# A nanobody against a DUF167 domain-containing protein, one replacement at a time

The starting design is a 123-residue nanobody (VHH) that meets its target, a DUF167 domain-containing protein, with all three CDR loops.

Target sequence: MLYRVSVSFHKNYLTIKNDSIEIGIMEKPVKGKANAVIVKQIAKHLGVSKSKVRIIAGEKSQDKIIEVMS

Starting nanobody: QLQLQESGPGLVKPSETLSLTCTVSGGSISAPYTLWGWIRQPPGKGLEWIGDIYYGGDTHYNPSLENRVTISVDTSKNQFSLKLSSVTAADTAVYYCARKAYDERTQRIKRVRGQGTLVTVSS

Modelled complex:
């Protein structure tokens, strides 16, 4: 399942509508750490293992494509 | 209207490289948040995903094929391609190129597929 993900900082929230995820994280935009938090929070919200959630495009961007494997 | 058209040889000899091109019309291959891909359907079997490329070069391949597959983009021709090396009769299939892209209007990932082209691997 593919999602377009829009990332914000300094806010904590997660909403999903159709194939769009809007996620806010409190962490600063430090490489690797923000992405790890995004993957973890999406996985937790969907009730899946972190290994099922991959960023496949836009790794350094606030606008990403993420795959969730079943 | 966006359209995808497969082209390439319909007959490939065993051990050679299968090479296909997808020509994109009615849209840009450089569009952001867009995956360009290949799928195939062997005779009497289901669809098998081959791989995708994101504009900018990131690729994702089916693990069962990844050692033999290269997908690439030619932005000057608005085309992307598939190369599958060391083919055997098992690679005979209808090959489709495909696009997966986020549509802002519907907030959904939309999928478009070409009409397909049969490639036969035979002596």

Numbering runs sequentially along each chain and follows no antibody scheme. All structures here are computer models, and the effects on binding are predicted from them, not measured.

In CDR1, binder Y33 lies against target strand residues D63 and I65. In CDR2, Y54 and H60 rest on target A57 and I56, respectively. In CDR3, K100 meets target L2, Y102 covers target R4 and S20, and E104 forms a salt bridge with that same arginine. Binder Q107, R108 and I109 follow the target's N18–D19 loop, hydrogen bonding to it, and I109 also reaches target L2.

Each trial makes a replacement in the baseline, meaning the best nanobody so far.

## Trial 1: Y33N

Y33N is predicted to be harmless, and the baseline stays as it is. The tyrosine lies against target D63 and I65, which the shorter asparagine only grazes. Elsewhere, binder T106 gains a backbone hydrogen bond to target N18. Either the ring contributes little at this stage or the new bond offsets its loss.

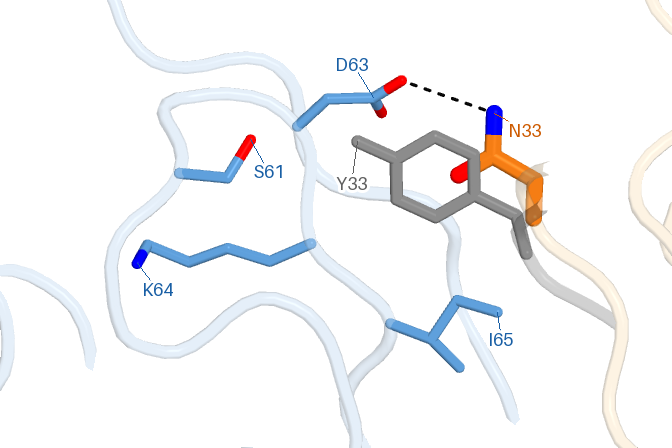
Y33N near target D63 and I65, with the old side chain in gray, the new one in orange and target residues in blue. Throughout, dashed lines are the polar contacts of just the one model drawn; the description keeps to bonds found in a majority of the models.

## Trial 2: Y54Q

Y54Q ranks far worse and is dropped. The tyrosine covers target A57, whereas the glutamine variant cannot be placed reliably, so its contacts are unknown. A broad ring is a good cover for an alanine's small methyl group, and a flexible polar amide is probably a poor substitute.

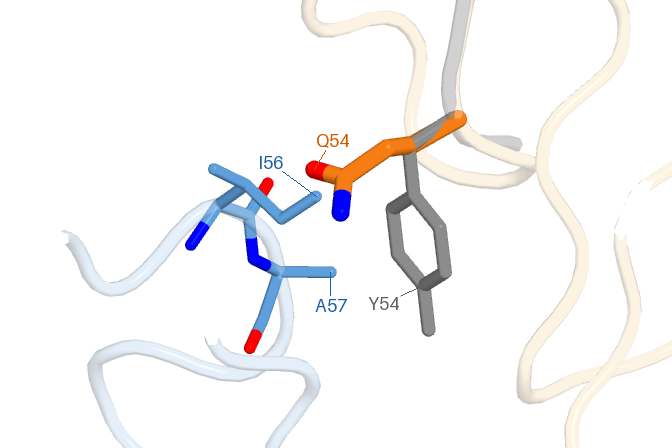
Y54Q beside target I56 and A57, with the variant laid onto the earlier design's pose.

## Trial 3: Q107R

Q107R leaves the ranking about where it was and is not kept. The glutamine leans on target N18, while the arginine lies along target K17, bringing like charges together. The main-chain hydrogen bond with target D19 survives, and binder T106 gains a backbone bond to target N18. The position may be tolerant because its link to D19 does not use the side chain.

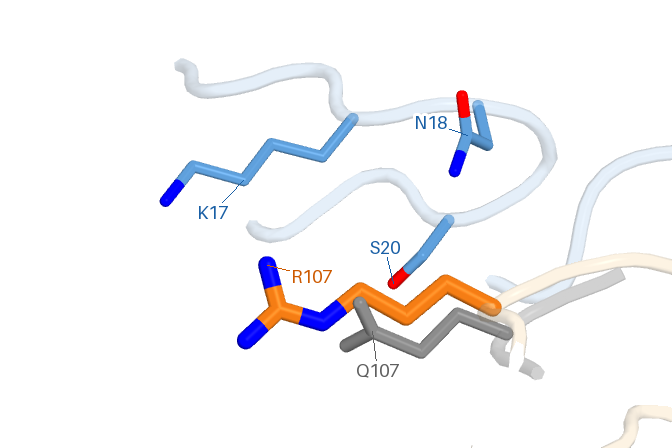
Q107R with target K17, N18 and S20.

## Trial 4: R108S

R108S is predicted to impair binding and is discarded. The arginine hydrogen bonds to target N18 and stretches across both N18 and D19. Serine retains only a faint contact with D19. Although it can form hydrogen bonds, it seems too short to make them with this loop.

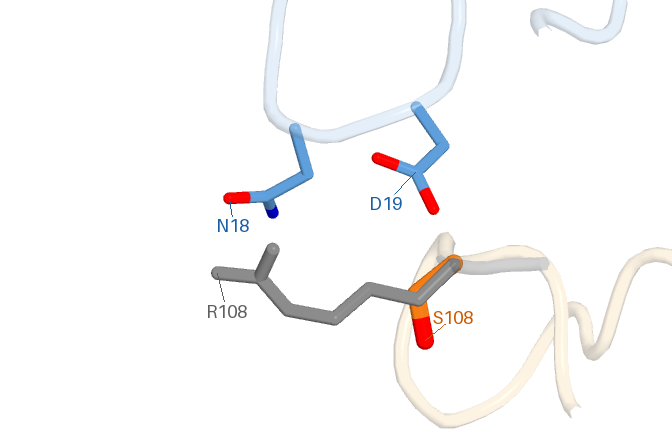
R108S next to target N18 and D19.

## Trial 5: T106S

T106S is predicted to be neutral, so threonine stays. Both residues merely brush target N18. Serine keeps the hydroxyl and gives up a methyl group that apparently does little at the interface.

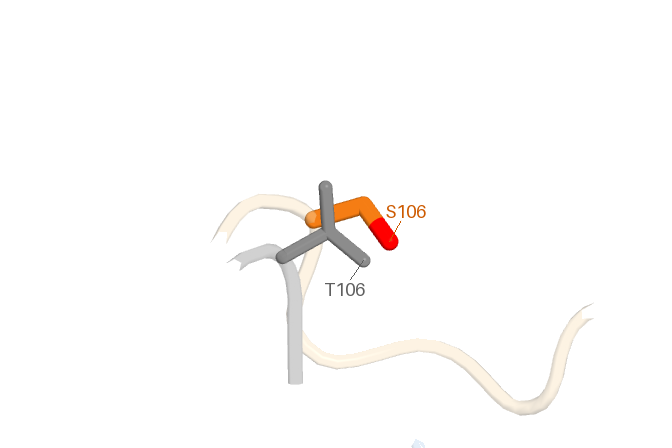
T106S, with no target residue close enough to be drawn.

## Trial 6: T106H

With T106H, the design ranks worse, and threonine again stays. Histidine makes the same glancing contact with target N18, so the contacts do not explain the drop. Since serine is tolerated, one possibility is that this part of CDR3 prefers a small side chain.

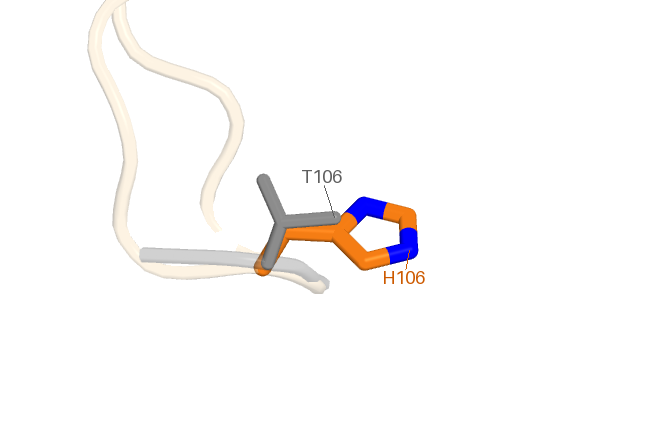
T106H, with no target residue within drawing distance.

## Trial 7: Y33F

Y33F ranks level with the baseline and is not adopted. Phenylalanine keeps the contacts with target D63 and I65 and adds one with target R4, while the backbone bond from binder T106 to target N18 appears again. Taken with Y33N, this suggests that the starting design depends on neither the hydroxyl nor the ring here.

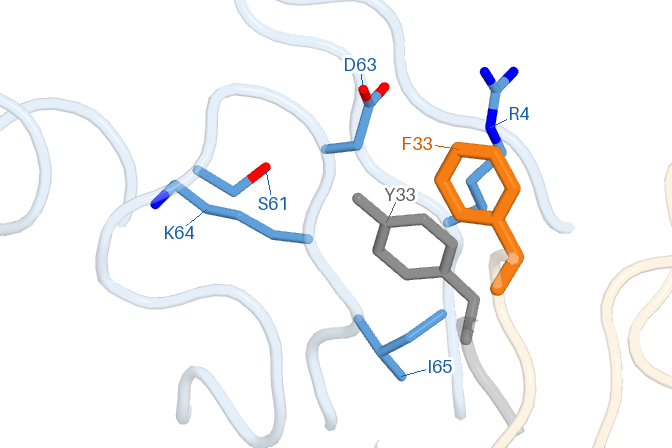
Y33F among target R4, D63 and I65.

## Trial 8: I109V

I109V is predicted to be harmful and is set aside. Isoleucine sits against target L2 and D19, with a backbone hydrogen bond to the latter. The valine variant gives no dependable pose for comparison. Valine is similarly branched but one carbon smaller, so the extra reach toward target L2 may matter.

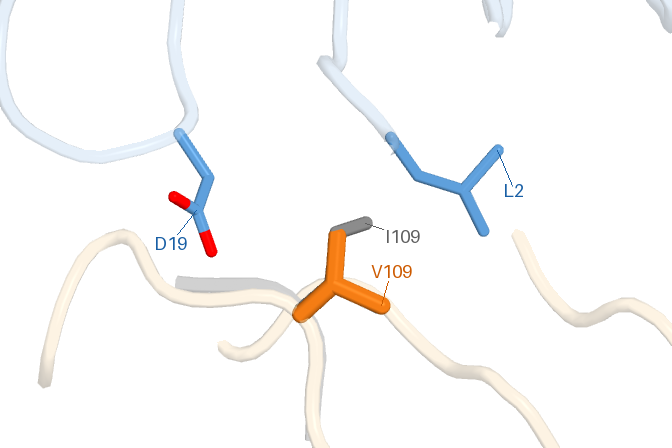
I109V with target L2 and D19.

## Trial 9: I109L

I109L ranks far worse, leaving the baseline unchanged. The model is again too uncertain to show what becomes of the contacts with target L2 and D19. Leucine matches isoleucine in size and is similarly hydrophobic, but it branches one carbon farther out, which points to a requirement for shape.

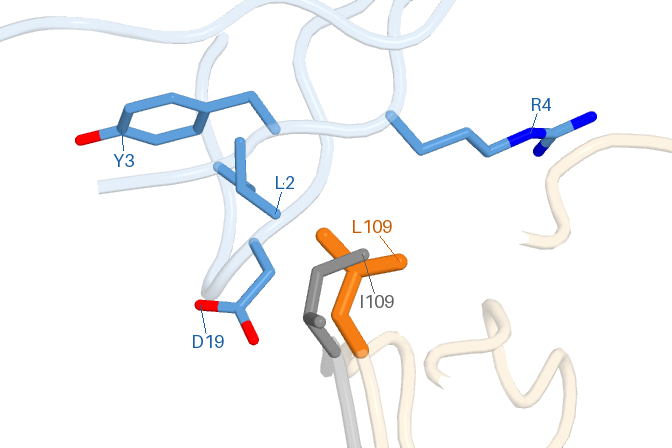
I109L near target L2, Y3, R4 and D19.

## Trial 10: I109R

I109R is predicted to impair binding severely and is rejected. Arginine could in principle pair with target D19, but no trustworthy pose emerges to support that. A long, charged side chain probably cannot reproduce isoleucine's compact nonpolar contact with target L2.

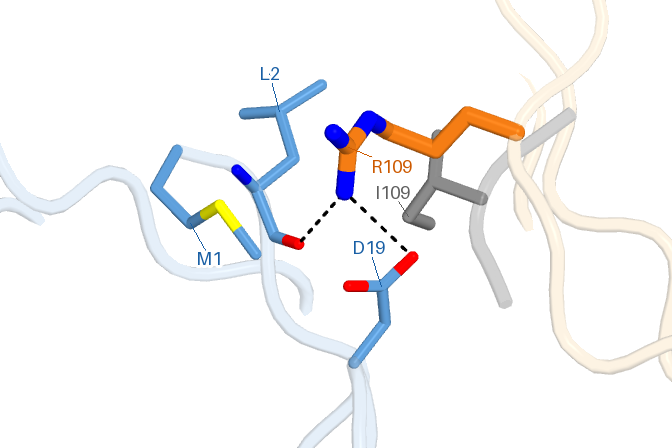
I109R alongside target M1, L2 and D19.

## Trial 11: P32R

P32R is predicted to improve binding and enters the baseline. The CDR1 proline has no consistent contact with the target, whereas arginine reaches target D63 and forms a salt bridge. Binder Y54 also gains a hydrogen bond to the backbone of that aspartate. The benefit plausibly comes from giving an acidic residue a positive partner without sacrificing an existing contact, though removing proline may also let the loop adjust.

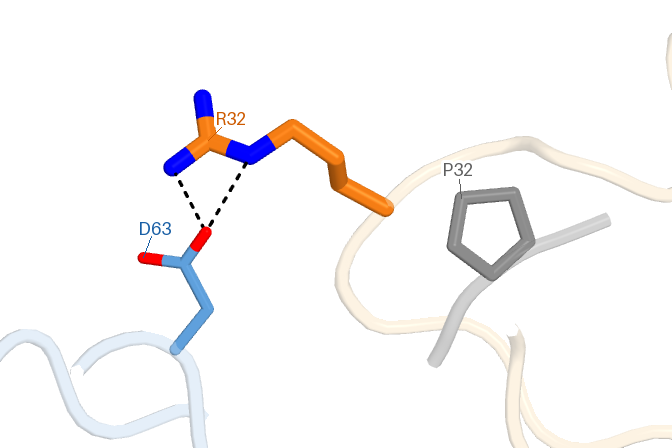
P32R and target D63.

## Trial 12: Y102F

Against the baseline that now carries R32, Y102F is predicted to be harmless, but it is not carried forward. Either ring lies on target R4 and S20, so the hydroxyl looks dispensable. Nearby polar contacts change hands. Target R4 loses a hydrogen bond from binder Y33 and regains the salt bridge with binder E104, which this baseline lacks. Target N18 trades a hydrogen bond from binder Q107 for a backbone bond from binder T106. These exchanges may roughly cancel.

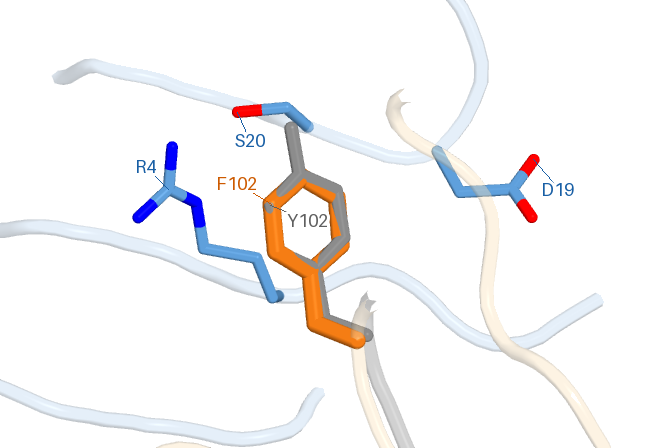
Y102F with target R4, D19 and S20.

## Trial 13: Y54M

Y54M is predicted to be very harmful, so tyrosine remains. In this baseline the ring contacts target A57, G58 and I65, and the residue hydrogen bonds to the backbone of target D63. Methionine reaches A57, G58 and D63 but loses both the I65 contact and the hydrogen bond.

The nanobody also shifts. Its Y33 gives up hydrogen bonds to target R4 and D63, bonds to the backbone of target V5, and settles against V5 and K64. Binder Y102 leaves target S20. With glutamine also faring badly, Y54 looks like an anchor that helps set the whole pose.

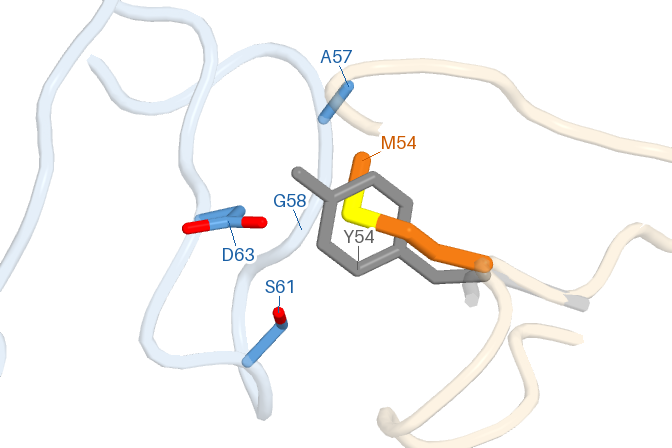
Y54M near target A57, G58, S61 and D63, with the old binder laid onto the new pose.

## Trial 14: K100Q

K100Q ranks worse and is not retained. In this baseline the lysine only skims target L2, and glutamine does the same, so direct contacts offer no explanation. The lysine's charge or length might help support CDR3, but that is conjecture.

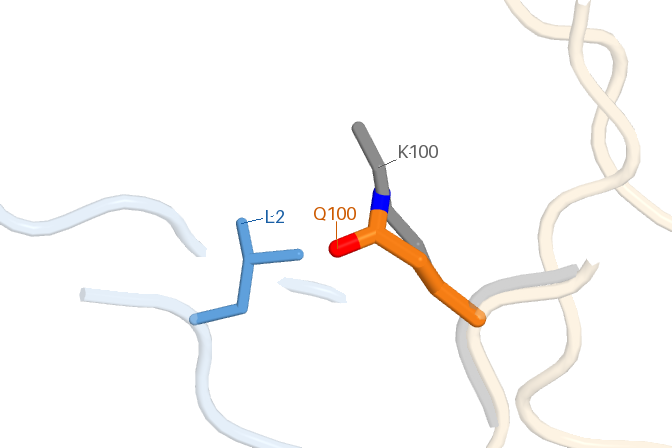
K100Q beside target L2.

## Trial 15: D58E

D58E is predicted to be helpful and joins P32R in the baseline. The binder's aspartate hydrogen bonds to the backbone of target G58. Glutamate keeps that bond, adds one to the backbone of target E59, and lies against target A57 and G58. Since the charge is unchanged, the likely advantage is reach: an extra methylene lets the carboxylate engage more of this loop's main chain.

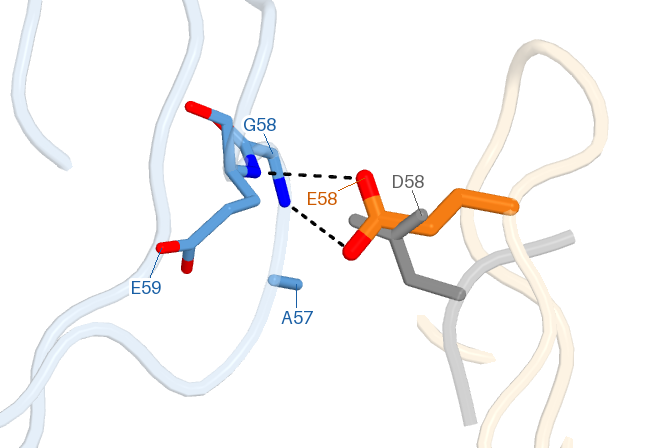
D58E with target A57, G58 and E59.

## Trial 16: Y102K

A large loss in predicted binding follows Y102K, and it is dropped. The aromatic contact with target R4 and S20 disappears. Lysine instead lies against target L2 and D19, hydrogen bonding to the L2 backbone and forming a salt bridge with D19.

These new bonds come with a displaced pose. Binder Y33 exchanges its hydrogen bonds to target R4 and D63 for one to the V5 backbone and a contact with K64. Binder Y54 loses target I65, and binder E58 comes near the like-charged target E59. A new salt bridge apparently cannot make up for the ring that tyrosine and phenylalanine both supply.

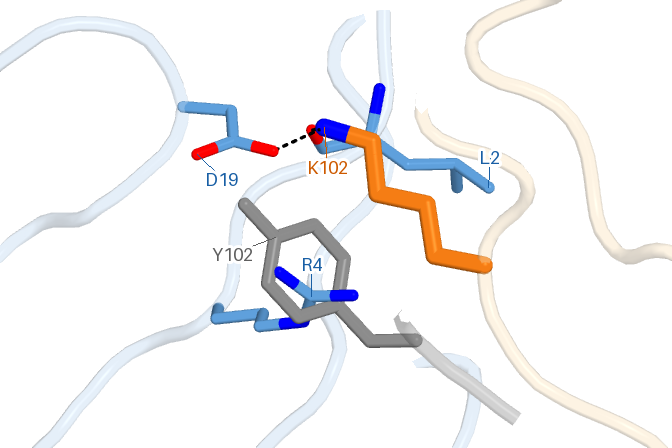
Y102K near target L2, R4 and D19, with the old binder laid onto the new pose.

## Trial 17: G56L

G56L ranks better, making the baseline P32R/G56L/D58E. Glycine has no persistent target contact, and leucine only just reaches target S61. The other change is that binder E58 now sits near target E59, a pairing of like charges that would normally be unfavorable. The contacts therefore do not account for the gain. Replacing a flexible glycine may steady CDR2 between binder Y54 and E58.

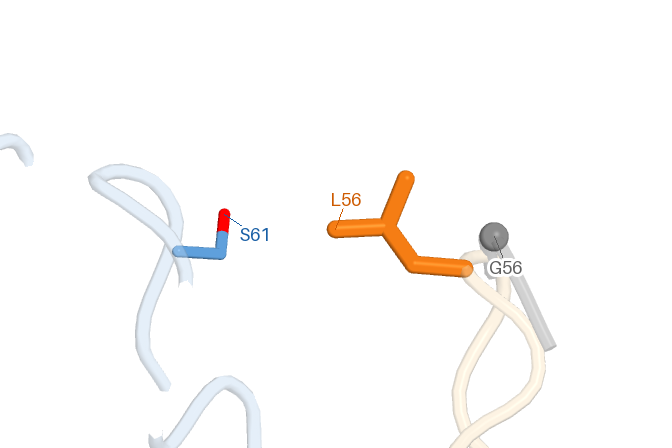
G56L next to target S61.

## Trial 18: E58R

E58R is predicted to impair binding greatly, so glutamate stays. Reversing the charge might seem to relieve repulsion from target E59, but the binder's glutamate also rests on target A57 and hydrogen bonds to the backbone of target G58 and E59. The arginine variant has no reliable placement. A reasonable inference is that this site needs an acceptor for backbone NH groups, which aspartate and glutamate provide and arginine's side chain does not.

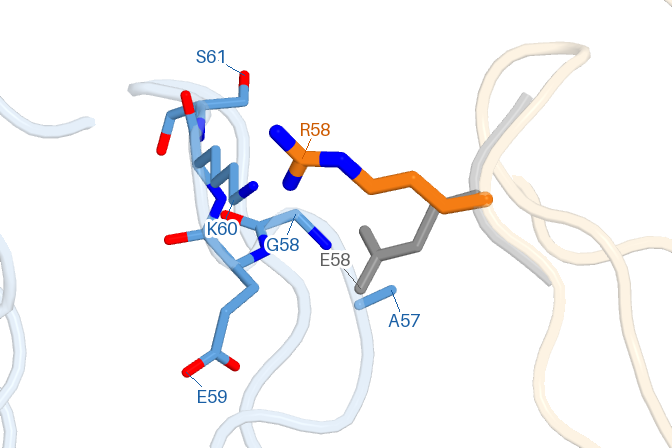
E58R by target A57, G58, E59, K60 and S61, with the variant laid onto the earlier design's pose.

## Trial 19: I109N

I109N ranks far worse and is rejected. Isoleucine here contacts target L2, Y3 and D19. Asparagine keeps the L2 contact and the backbone bond to D19, and even adds a hydrogen bond to the L2 backbone, but it no longer fits against Y3 or D19. Elsewhere, binder Y102 meets target D19, while target R4 gains a salt bridge with binder E104 and loses its hydrogen bond from binder Y33. The added polar contacts seem unable to replace isoleucine's nonpolar fit.

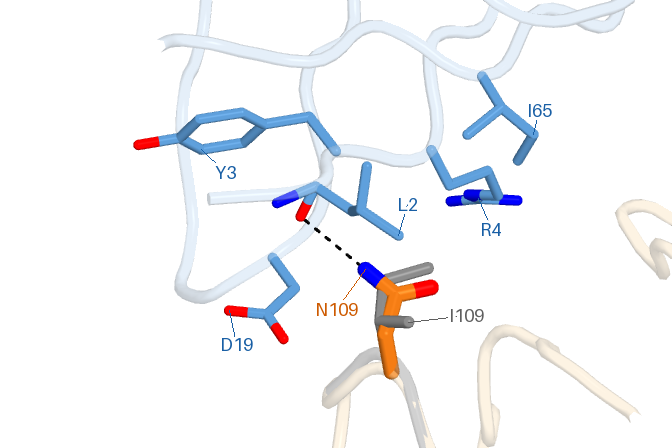
I109N among target L2, Y3, R4, D19 and I65.

## The final design and what the target favors

The best design is P32R/G56L/D58E, the baseline set in trial 17. It ranks far better than the start, and its interface is predicted with confidence.

Final nanobody: QLQLQESGPGLVKPSETLSLTCTVSGGSISARYTLWGWIRQPPGKGLEWIGDIYYLGETHYNPSLENRVTISVDTSKNQFSLKLSSVTAADTAVYYCARKAYDERTQRIKRVRGQGTLVTVSS

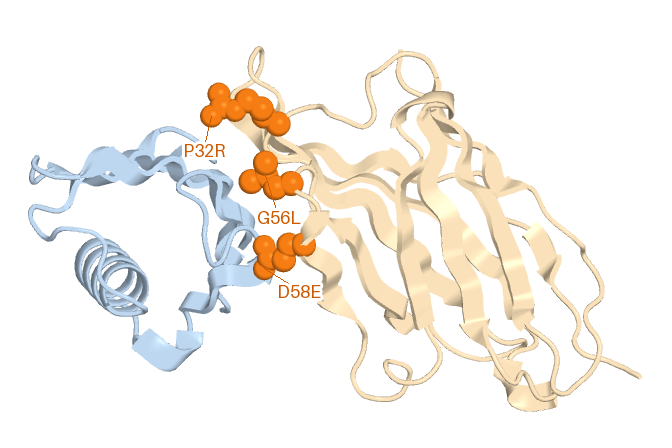
The whole final complex, with the target in pale blue, the binder in pale orange and the side chains changed by P32R/G56L/D58E as orange spheres.

Along the target's I56–I65 stretch, the predictions favor a tyrosine at binder position 54, covering target A57 and I65 while bonding to the D63 backbone. They also favor arginine at binder 32 to pair with target D63, and an acidic residue at binder 58, preferably glutamate, to engage the target's G58–E59 backbone. Leucine is preferred to glycine at binder 56, for reasons that remain unclear.

In CDR3, the predictions favor isoleucine at 109 against target L2, Y3 and D19, an aromatic ring at 102 over target R4 and S20, and the long arginine side chain at 108 along target N18 and D19. Binder K100 is worth keeping despite its slight contact. Binder positions 33 and 107 tolerate the replacements tried, and 106 accepts serine but not histidine.

The changes to avoid, on these predictions, are trading the rings at binder 54 or 102 for flexible chains, putting arginine at 58, shortening 108 to serine, and replacing I109, even with a close relative such as valine or leucine.